# Shaping an antibody interface against a cold-shock domain protein

The starting design was an antibody Fv modelled against a cold-shock domain (CSD) protein from Alphaproteobacteria. The target sequence may represent only part of that protein.

Target sequence: MNDRKSGKAVRKKITATVKFFDEAKGFGFVSPEDGSPDAFVHISVLQDTSYTELAEGMRIVCDLADGDRGPQVAAIHEPEDGEVAAPVGQAVEIEGVVVTFVPEHKYGFVAPDGGGKEVFLHIKMLERSEVDMEKFGIDARVRCVVRRGLKGPIADSLELI

Starting design: VH: QVQLVQSGAEVKKPGASVKVSCKAFGYNFTDYFIHWVRQAPGQGLEWVGWIVPEIGFANYAQKFQGRVTMTRDTSISTAYMELSRLRSDDTAVYYCARGAQRPLAFDIWGQGTMVTVSS VL: DIQMTQSPSSVSASVGDRVTIACRASESISNRLNWYQQRPGKAPQLLIYAASNLQSGVPSRFSGSGSGTDFTLTINSLQPEDFATYYCQQAKGTSVTFGGGTKLEIK

Predicted complex (target, then binder):
């Protein structure tokens, strides 16, 4: 009987619905649409994605790996269209530092000085804000106008400071 | 005052098991991951795994898969690491550490538990 | 797993010196890098998180920089209490790895 789990068995591009995600505790669960058991989501899996949060009921496409205590999300994929949710709600100005910049996938993140959720940046917003892309990058100090988007806070404009 | 307090030193023979405890004080135990990190004498730090205290979900370094089990008892704010089929190269100080949420960093460490494996 | 390579493995320096310690990741980890200080016989202590942010209570003579694969810890004007071993640690994955450590010794 071969019942060993290596943690290397990966099921790719599975659609799942977010059951919950507790940002303060750093974990949550998703329910795969194929009927397989709920899968654990570690907060670090979000760090290289455009997601700043996982709201209950969101549908995501992810890779699942087997683990000792049940399936775990190994990766979360970006939406195929690359769609950026339009900003809504009240504008808030923040200062912070660029912590992620992935130009080949057209996004980045700013960590606010005061803490809280990282702010999503789309490369088209950087272009509209006329940001000097030769000076822009990880560790850059920035001021952003921030509004809430569907996946969390999103920068409406940005300037280097 | 936030702290992690570990059980005392252990001496074991090869093939035995050891269970190290880590009790949390001064914060809500279920709000943070607990990590286990070991350090052989004169060597660097080696991550063993983490546990989510609220639900008991755990993730282990591949090197320890099949030999390590991490558990907790939330009623006494205590995490446990059990390592089985001990070998002499498991001789190390074993630390527990609290995982802060963003970025994942170990902001509070236990004092360490020396585990000596000798014949 | 993401391998972390520290250099040098040891360095000798005098009080007042400026010292830099390097850490390289085997793949990009953006800014997901932490630094720890370990004094002899003690548990490690968090020094810097997210590449460049000083933990509360850490003196301003410590600084971190870098992103992607190459990171640097700098200590300006070394003090006697800074003679310790320093470890980098990647925080990108759900699994954790440390660098091999850099021992800072008094000259």

All structures and binding outcomes described here were computed, not measured. Residues are numbered sequentially along each chain, and antibody residues are marked heavy or light.

The heavy chain covered a largely aromatic patch on the target's strands, made of G26, F27, F29, F40 and H42. It used heavy F33 from CDR-H1 and heavy W50, V52, I55 and F57 from CDR-H2. Around this patch, heavy E54 formed a salt bridge with target K25, while heavy G56, Y60 and M70 hydrogen-bonded to target R69. Light R32, K92 and T94 met target Q47, D48 and H42, respectively.

## 1. Heavy I55->V

Heavy I55->V was predicted to strengthen binding and gave the best design so far. The isoleucine had touched target F27, F29 and F40. Valine, one carbon smaller, kept only F27, which neighbouring heavy E54 now also reached. The shorter side chain may have let the loop settle more comfortably, although the contacts alone did not explain the gain.

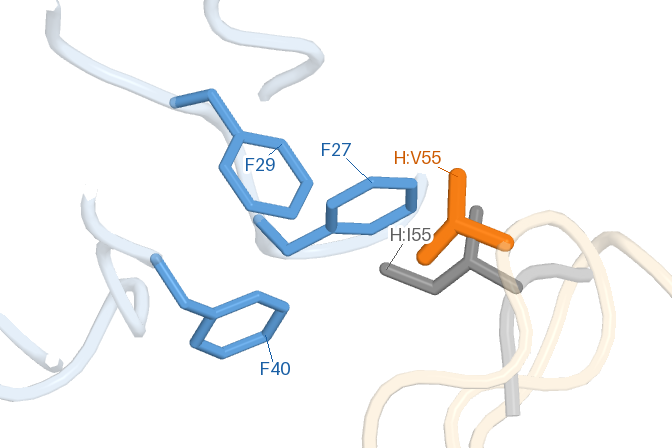
Heavy I55->V beside target F27, F29 and F40, with the old side chain in gray, the new in orange and the target in blue. Here and below, any dashes link polar atoms that lie close in one sampled model; the text counts only contacts that most of the models share.

## 2. Heavy T30->Q/E54->Y

The pair heavy T30->Q/E54->Y was far inferior by the score and was discarded. Heavy T30 had only grazed target K25, whereas heavy E54 had paired with its charge and rested against target F27. The new complex could not be modelled reliably. Losing the salt bridge was a plausible cause, but neither substitution was tested alone.

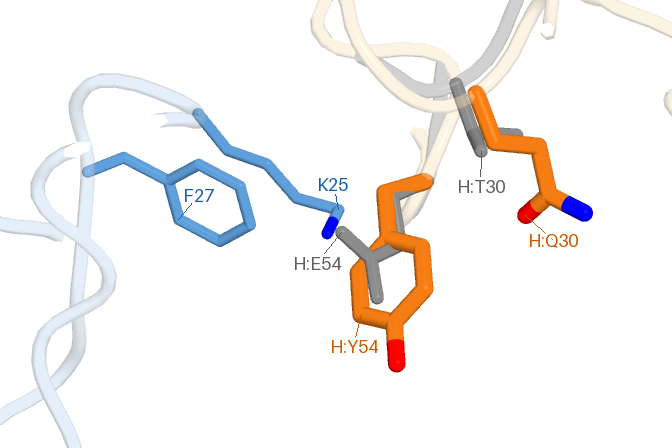
Heavy T30->Q/E54->Y with target K25 and F27.

## 3. Heavy A58->R

Predicted binding weakened with heavy A58->R, so alanine stayed. That small CDR-H2 side chain had lain against target R69. Arginine gained a salt bridge to target D68 but brought a positive charge close to R69, which lost its hydrogen bonds to heavy G56, Y60 and M70. Repulsion and the broken network probably outweighed the new ion pair.

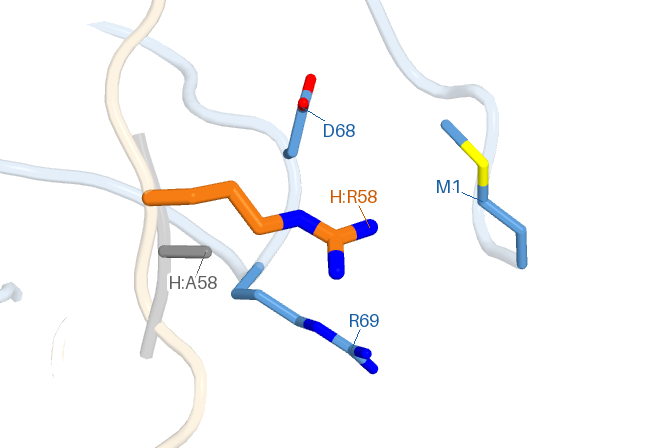
Heavy A58->R near target D68 and R69.

## 4. Heavy Q101->W

In CDR-H3, heavy Q101->W proved inferior by the score and was not kept. Glutamine had contacted target G26, and tryptophan extended to H42 and I43 as well. However, light R32 lost its hydrogen bond to the backbone of target Q47, suggesting that the bulky ring disturbed the fit nearby.

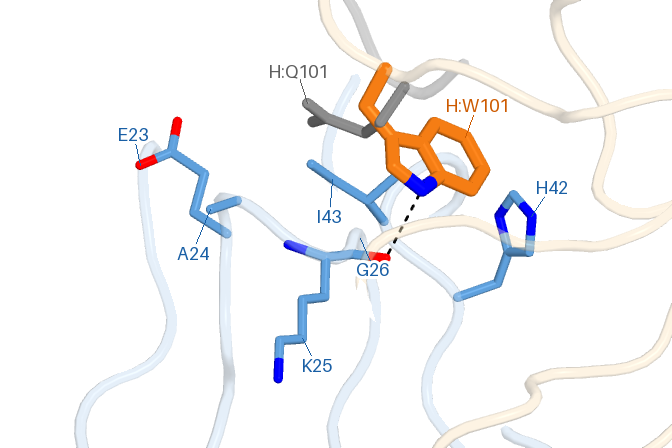
Heavy Q101->W among target residues including G26, H42 and I43.

## 5. Light R32->N/T94->L

Light R32->N/T94->L was predicted to weaken binding and was set aside. In CDR-L1, arginine had engaged both the side chain and backbone of target Q47 and formed a salt bridge with D48. Asparagine retained only hydrogen bonding to Q47. In CDR-L3, leucine touched target H42 as threonine had. The shorter, uncharged asparagine therefore seemed the likelier cause, though its effect was not isolated.

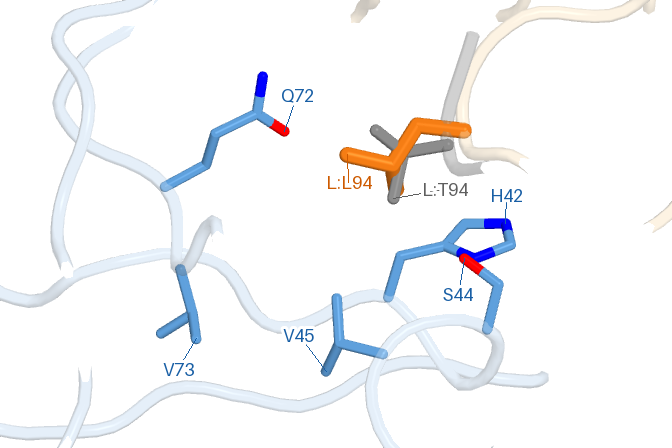
Light T94->L near target H42, S44 and V45.

## 6. Heavy E54->D

Heavy E54->D left the score essentially unchanged, and glutamate was retained. Aspartate no longer lay against target K25, but it preserved the salt bridge and the contact with target F27. Elsewhere, heavy Q62 reached target S6. Charge appeared to matter more than length at this position.

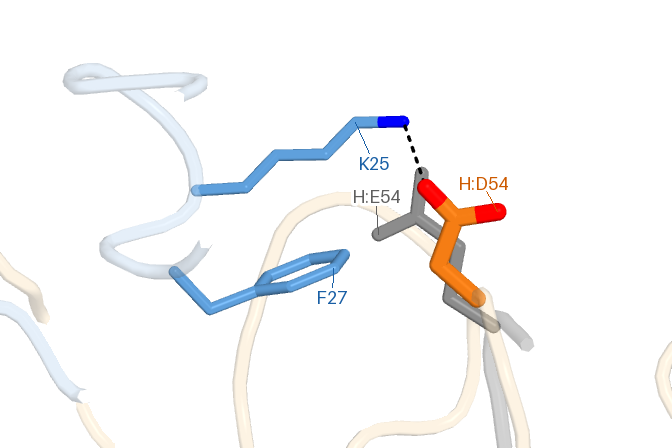
Heavy E54->D beside target K25 and F27.

## 7. Heavy V52->P/A58->T

With heavy V52->P/A58->T, the design was comparable to the best so far and did not replace it. Proline covered target F27 and F40, as valine had. Threonine exchanged alanine's contact with target R69 for a backbone hydrogen bond to Q72. Heavy V55 reached target F40 and light T94 bonded to target S44, while heavy Y60 lost its bond to R69. These changes may have offset one another.

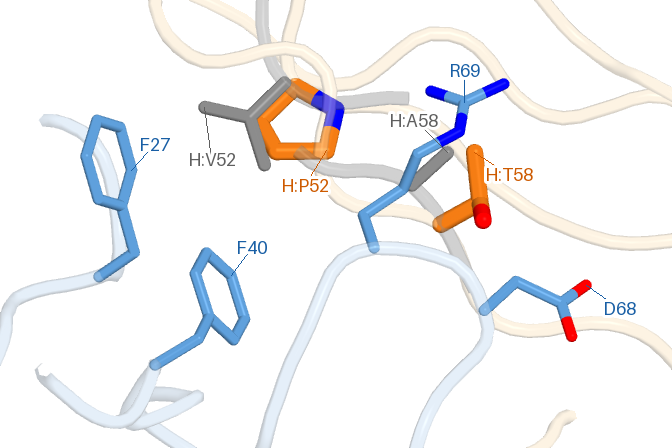
Heavy V52->P/A58->T with target F27, F40, D68 and R69.

## 8. Heavy A58->T

On its own, heavy A58->T made little difference to predicted binding and was not adopted. Threonine stayed against target R69 and added the backbone hydrogen bond to Q72, but heavy Y60 again lost its bond to R69. Comparison with design 7 suggested that the proline had also been roughly neutral.

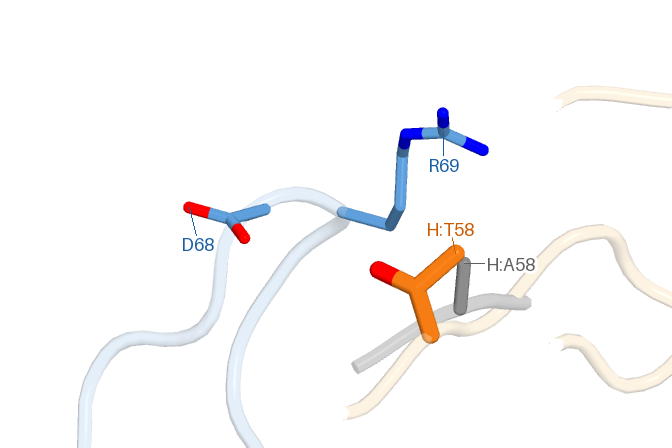
Heavy A58->T next to target D68 and R69.

## 9. Heavy F33->D

Heavy F33->D was inferior by the score and was dropped. The phenyl ring had spanned target G26, F27 and H42, whereas aspartate only hydrogen-bonded to H42. CDR-H2 contacts also shifted: heavy V55 gained a bond to target R69, while heavy G56 and Y60 lost theirs. A small charged group, costly to remove from water, probably suited this aromatic surface poorly.

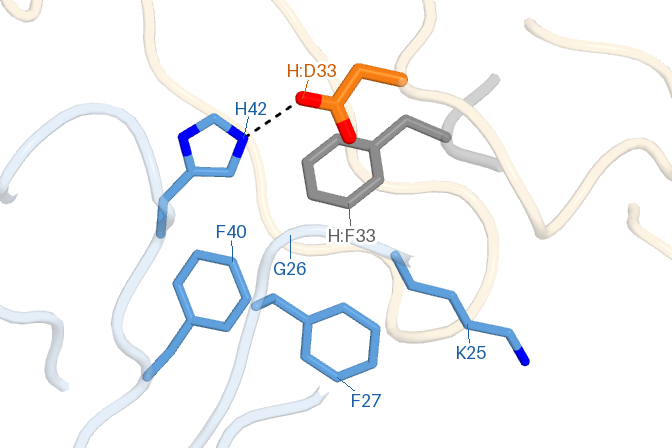
Heavy F33->D facing target G26, F27, F40 and H42.

## 10. Heavy F57->L

Predicted binding fell sharply with heavy F57->L, which was rejected. Phenylalanine had fitted against target F40, R69, G70 and Q72, but leucine reached only F40. Target R69 also lost its interactions with heavy A58, Y60 and M70. Hydrophobicity alone was apparently insufficient, and a flat ring may have been needed to support this target loop.

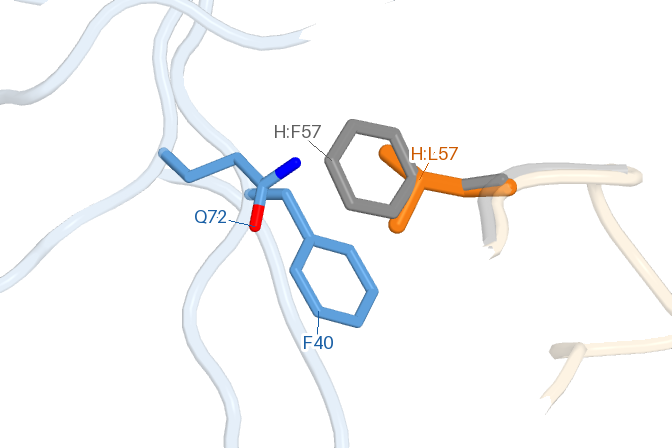
Heavy F57->L with target F40 and Q72, the old binder overlaid on the new pose.

## 11. Heavy F57->Y

Heavy F57->Y was superior by the score, and it joined heavy V55 in the best design so far. Tyrosine preserved the ring contacts with target F40, R69 and G70 and added hydrogen bonds to Q72 and the G70 backbone. Heavy Y60 also gained a backbone hydrogen bond to target D68. A ring bearing a hydroxyl seemed well matched to this boundary between aromatic and polar surface.

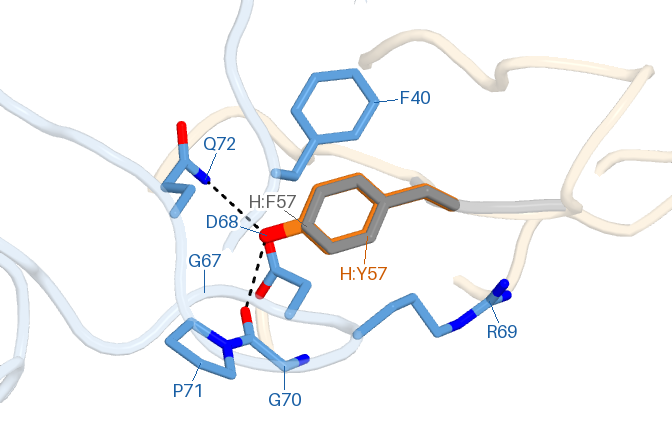
Heavy F57->Y among target F40, R69, G70 and Q72.

## 12. Heavy A58->T/light R32->N

Combining heavy A58->T/light R32->N was predicted to weaken binding, and neither was carried forward. Threonine traded contact with target R69 for a backbone bond to Q72. Nearby, heavy Y57 switched its backbone partner from target G70 to R69, and heavy N59 lost its bond to Q72. Light N32 still bonded to target Q47 but lacked the salt bridge to D48. The threonine's earlier neutrality pointed toward the asparagine as the cause, although that test had preceded heavy Y57.

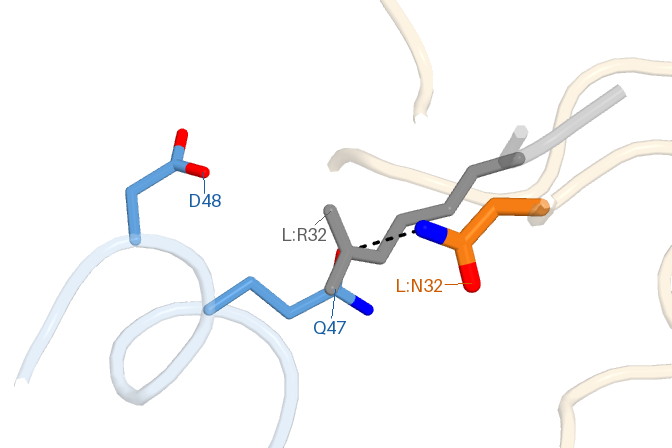
Light R32->N beside target Q47 and D48.

## 13. Heavy W50->N

Heavy W50->N was greatly inferior by the score, so tryptophan remained. Its broad indole had rested on target F40 and H42, and with asparagine no dependable binding arrangement emerged. The small amide probably could not replace a central piece of the hydrophobic interface.

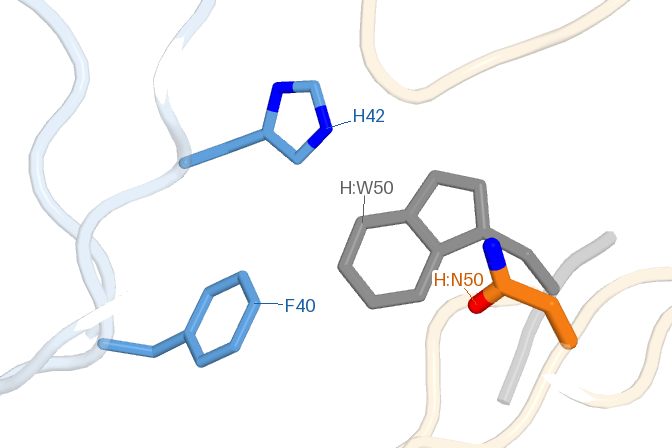
Heavy W50->N with target F40 and H42.

## 14. Heavy F33->W

Enlarging the CDR-H1 ring through heavy F33->W weakened predicted binding, and phenylalanine was kept. Tryptophan still touched target F27 and H42, exchanged G26 for F40, and hydrogen-bonded to the K25 backbone. Heavy N59, however, lost its bond to target Q72. Together with the aspartate result, this suggested a site suited to a ring of phenylalanine's size.

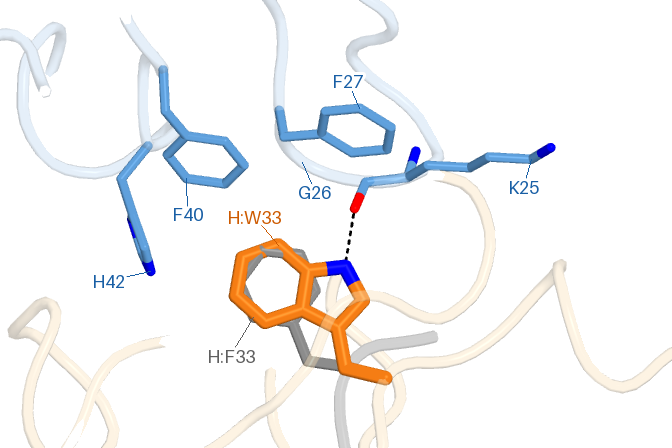
Heavy F33->W near target K25, F27, F40 and H42.

## 15. Heavy W50->S/light R32->Y

The design carrying heavy W50->S/light R32->Y was far inferior by the score and went no further. It removed both the indole lying on target F40 and H42 and the arginine engaging target Q47 and D48. Its placement was too uncertain to assign new contacts. Design 13 suggested that losing tryptophan could suffice, leaving the tyrosine's effect unknown.

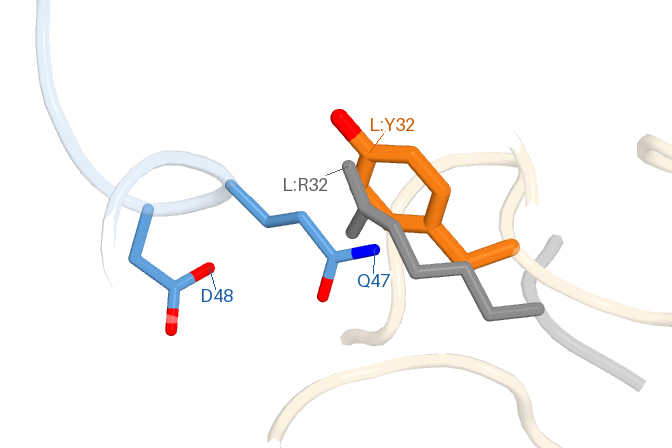
Light R32->Y with target Q47 and D48.

## 16. Heavy Y57->F/N59->R

Heavy Y57->F/N59->R was predicted to weaken binding substantially and was discarded. Phenylalanine kept the ring contacts but gave up the hydrogen bonds to target G70 and Q72, and heavy Y60 lost its bond to target D68. Arginine bonded to Q72, as asparagine had. New contacts elsewhere with target I43, S44 and D48 did not compensate. Reversing design 11 likely explained part of the loss, and the arginine's bulk or charge may have added to it.

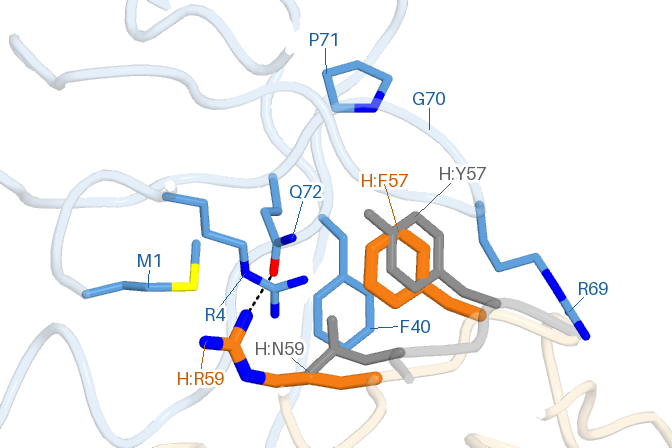
Heavy Y57->F/N59->R among target F40, R69, G70 and Q72.

## 17. Heavy V52->Q/Q101->V

Heavy V52->Q/Q101->V was predicted to strengthen binding, and both substitutions were kept. Each position retained its target partners: F27 and F40 for heavy 52, and K25 and G26 for heavy 101. Heavy F33 shifted from target F27 to F40, heavy V55 gained target F29, and heavy E54 ceased to lie against K25 while keeping its salt bridge. Subtle repacking may have helped, but the contacts offered no clear explanation, and neither substitution could be credited alone.

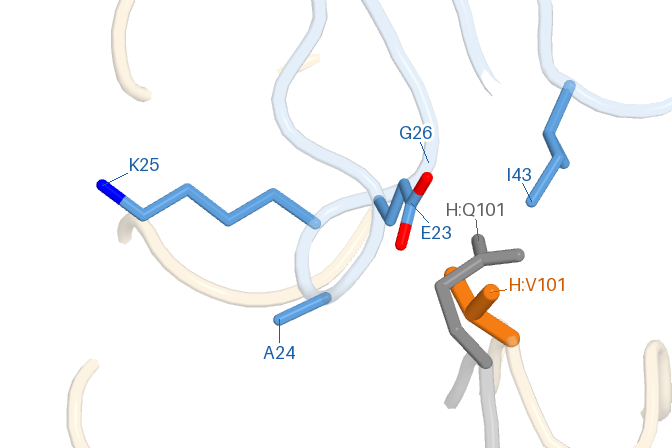
Heavy Q101->V near target K25, G26 and I43.

## The final design and the target's preferences

Design 17 was the best overall and far superior to the start by the score. It carried heavy V52->Q/I55->V/F57->Y/Q101->V with an unchanged light chain.

Final design: VH: QVQLVQSGAEVKKPGASVKVSCKAFGYNFTDYFIHWVRQAPGQGLEWVGWIQPEVGYANYAQKFQGRVTMTRDTSISTAYMELSRLRSDDTAVYYCARGAVRPLAFDIWGQGTMVTVSS VL: DIQMTQSPSSVSASVGDRVTIACRASESISNRLNWYQQRPGKAPQLLIYAASNLQSGVPSRFSGSGSGTDFTLTINSLQPEDFATYYCQQAKGTSVTFGGGTKLEIK

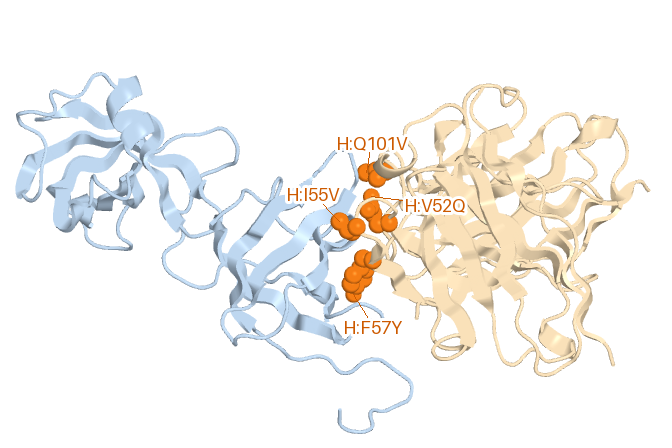
The final complex, with the target in pale blue, the antibody in pale orange and side chains differing from the start as orange spheres.

The predictions favored an aromatic core over target F40 and H42, with tryptophan at heavy 50 and phenylalanine at heavy 33. At heavy 57 they favored tyrosine, which combined ring contacts with hydrogen bonding to the target backbone at G70. Compact valine suited heavy 55, as did alanine or threonine at heavy 58, and heavy Q52 and V101 were favored as a pair.

Around that core, the preferred designs matched the target's charges, with an acid at heavy 54 for K25 and, less certainly, arginine at light 32 for Q47 and D48. The predictions argued against replacing the core rings with smaller nonaromatic side chains, placing tryptophan at heavy 33 or 101, and bringing positive charge close to target R69.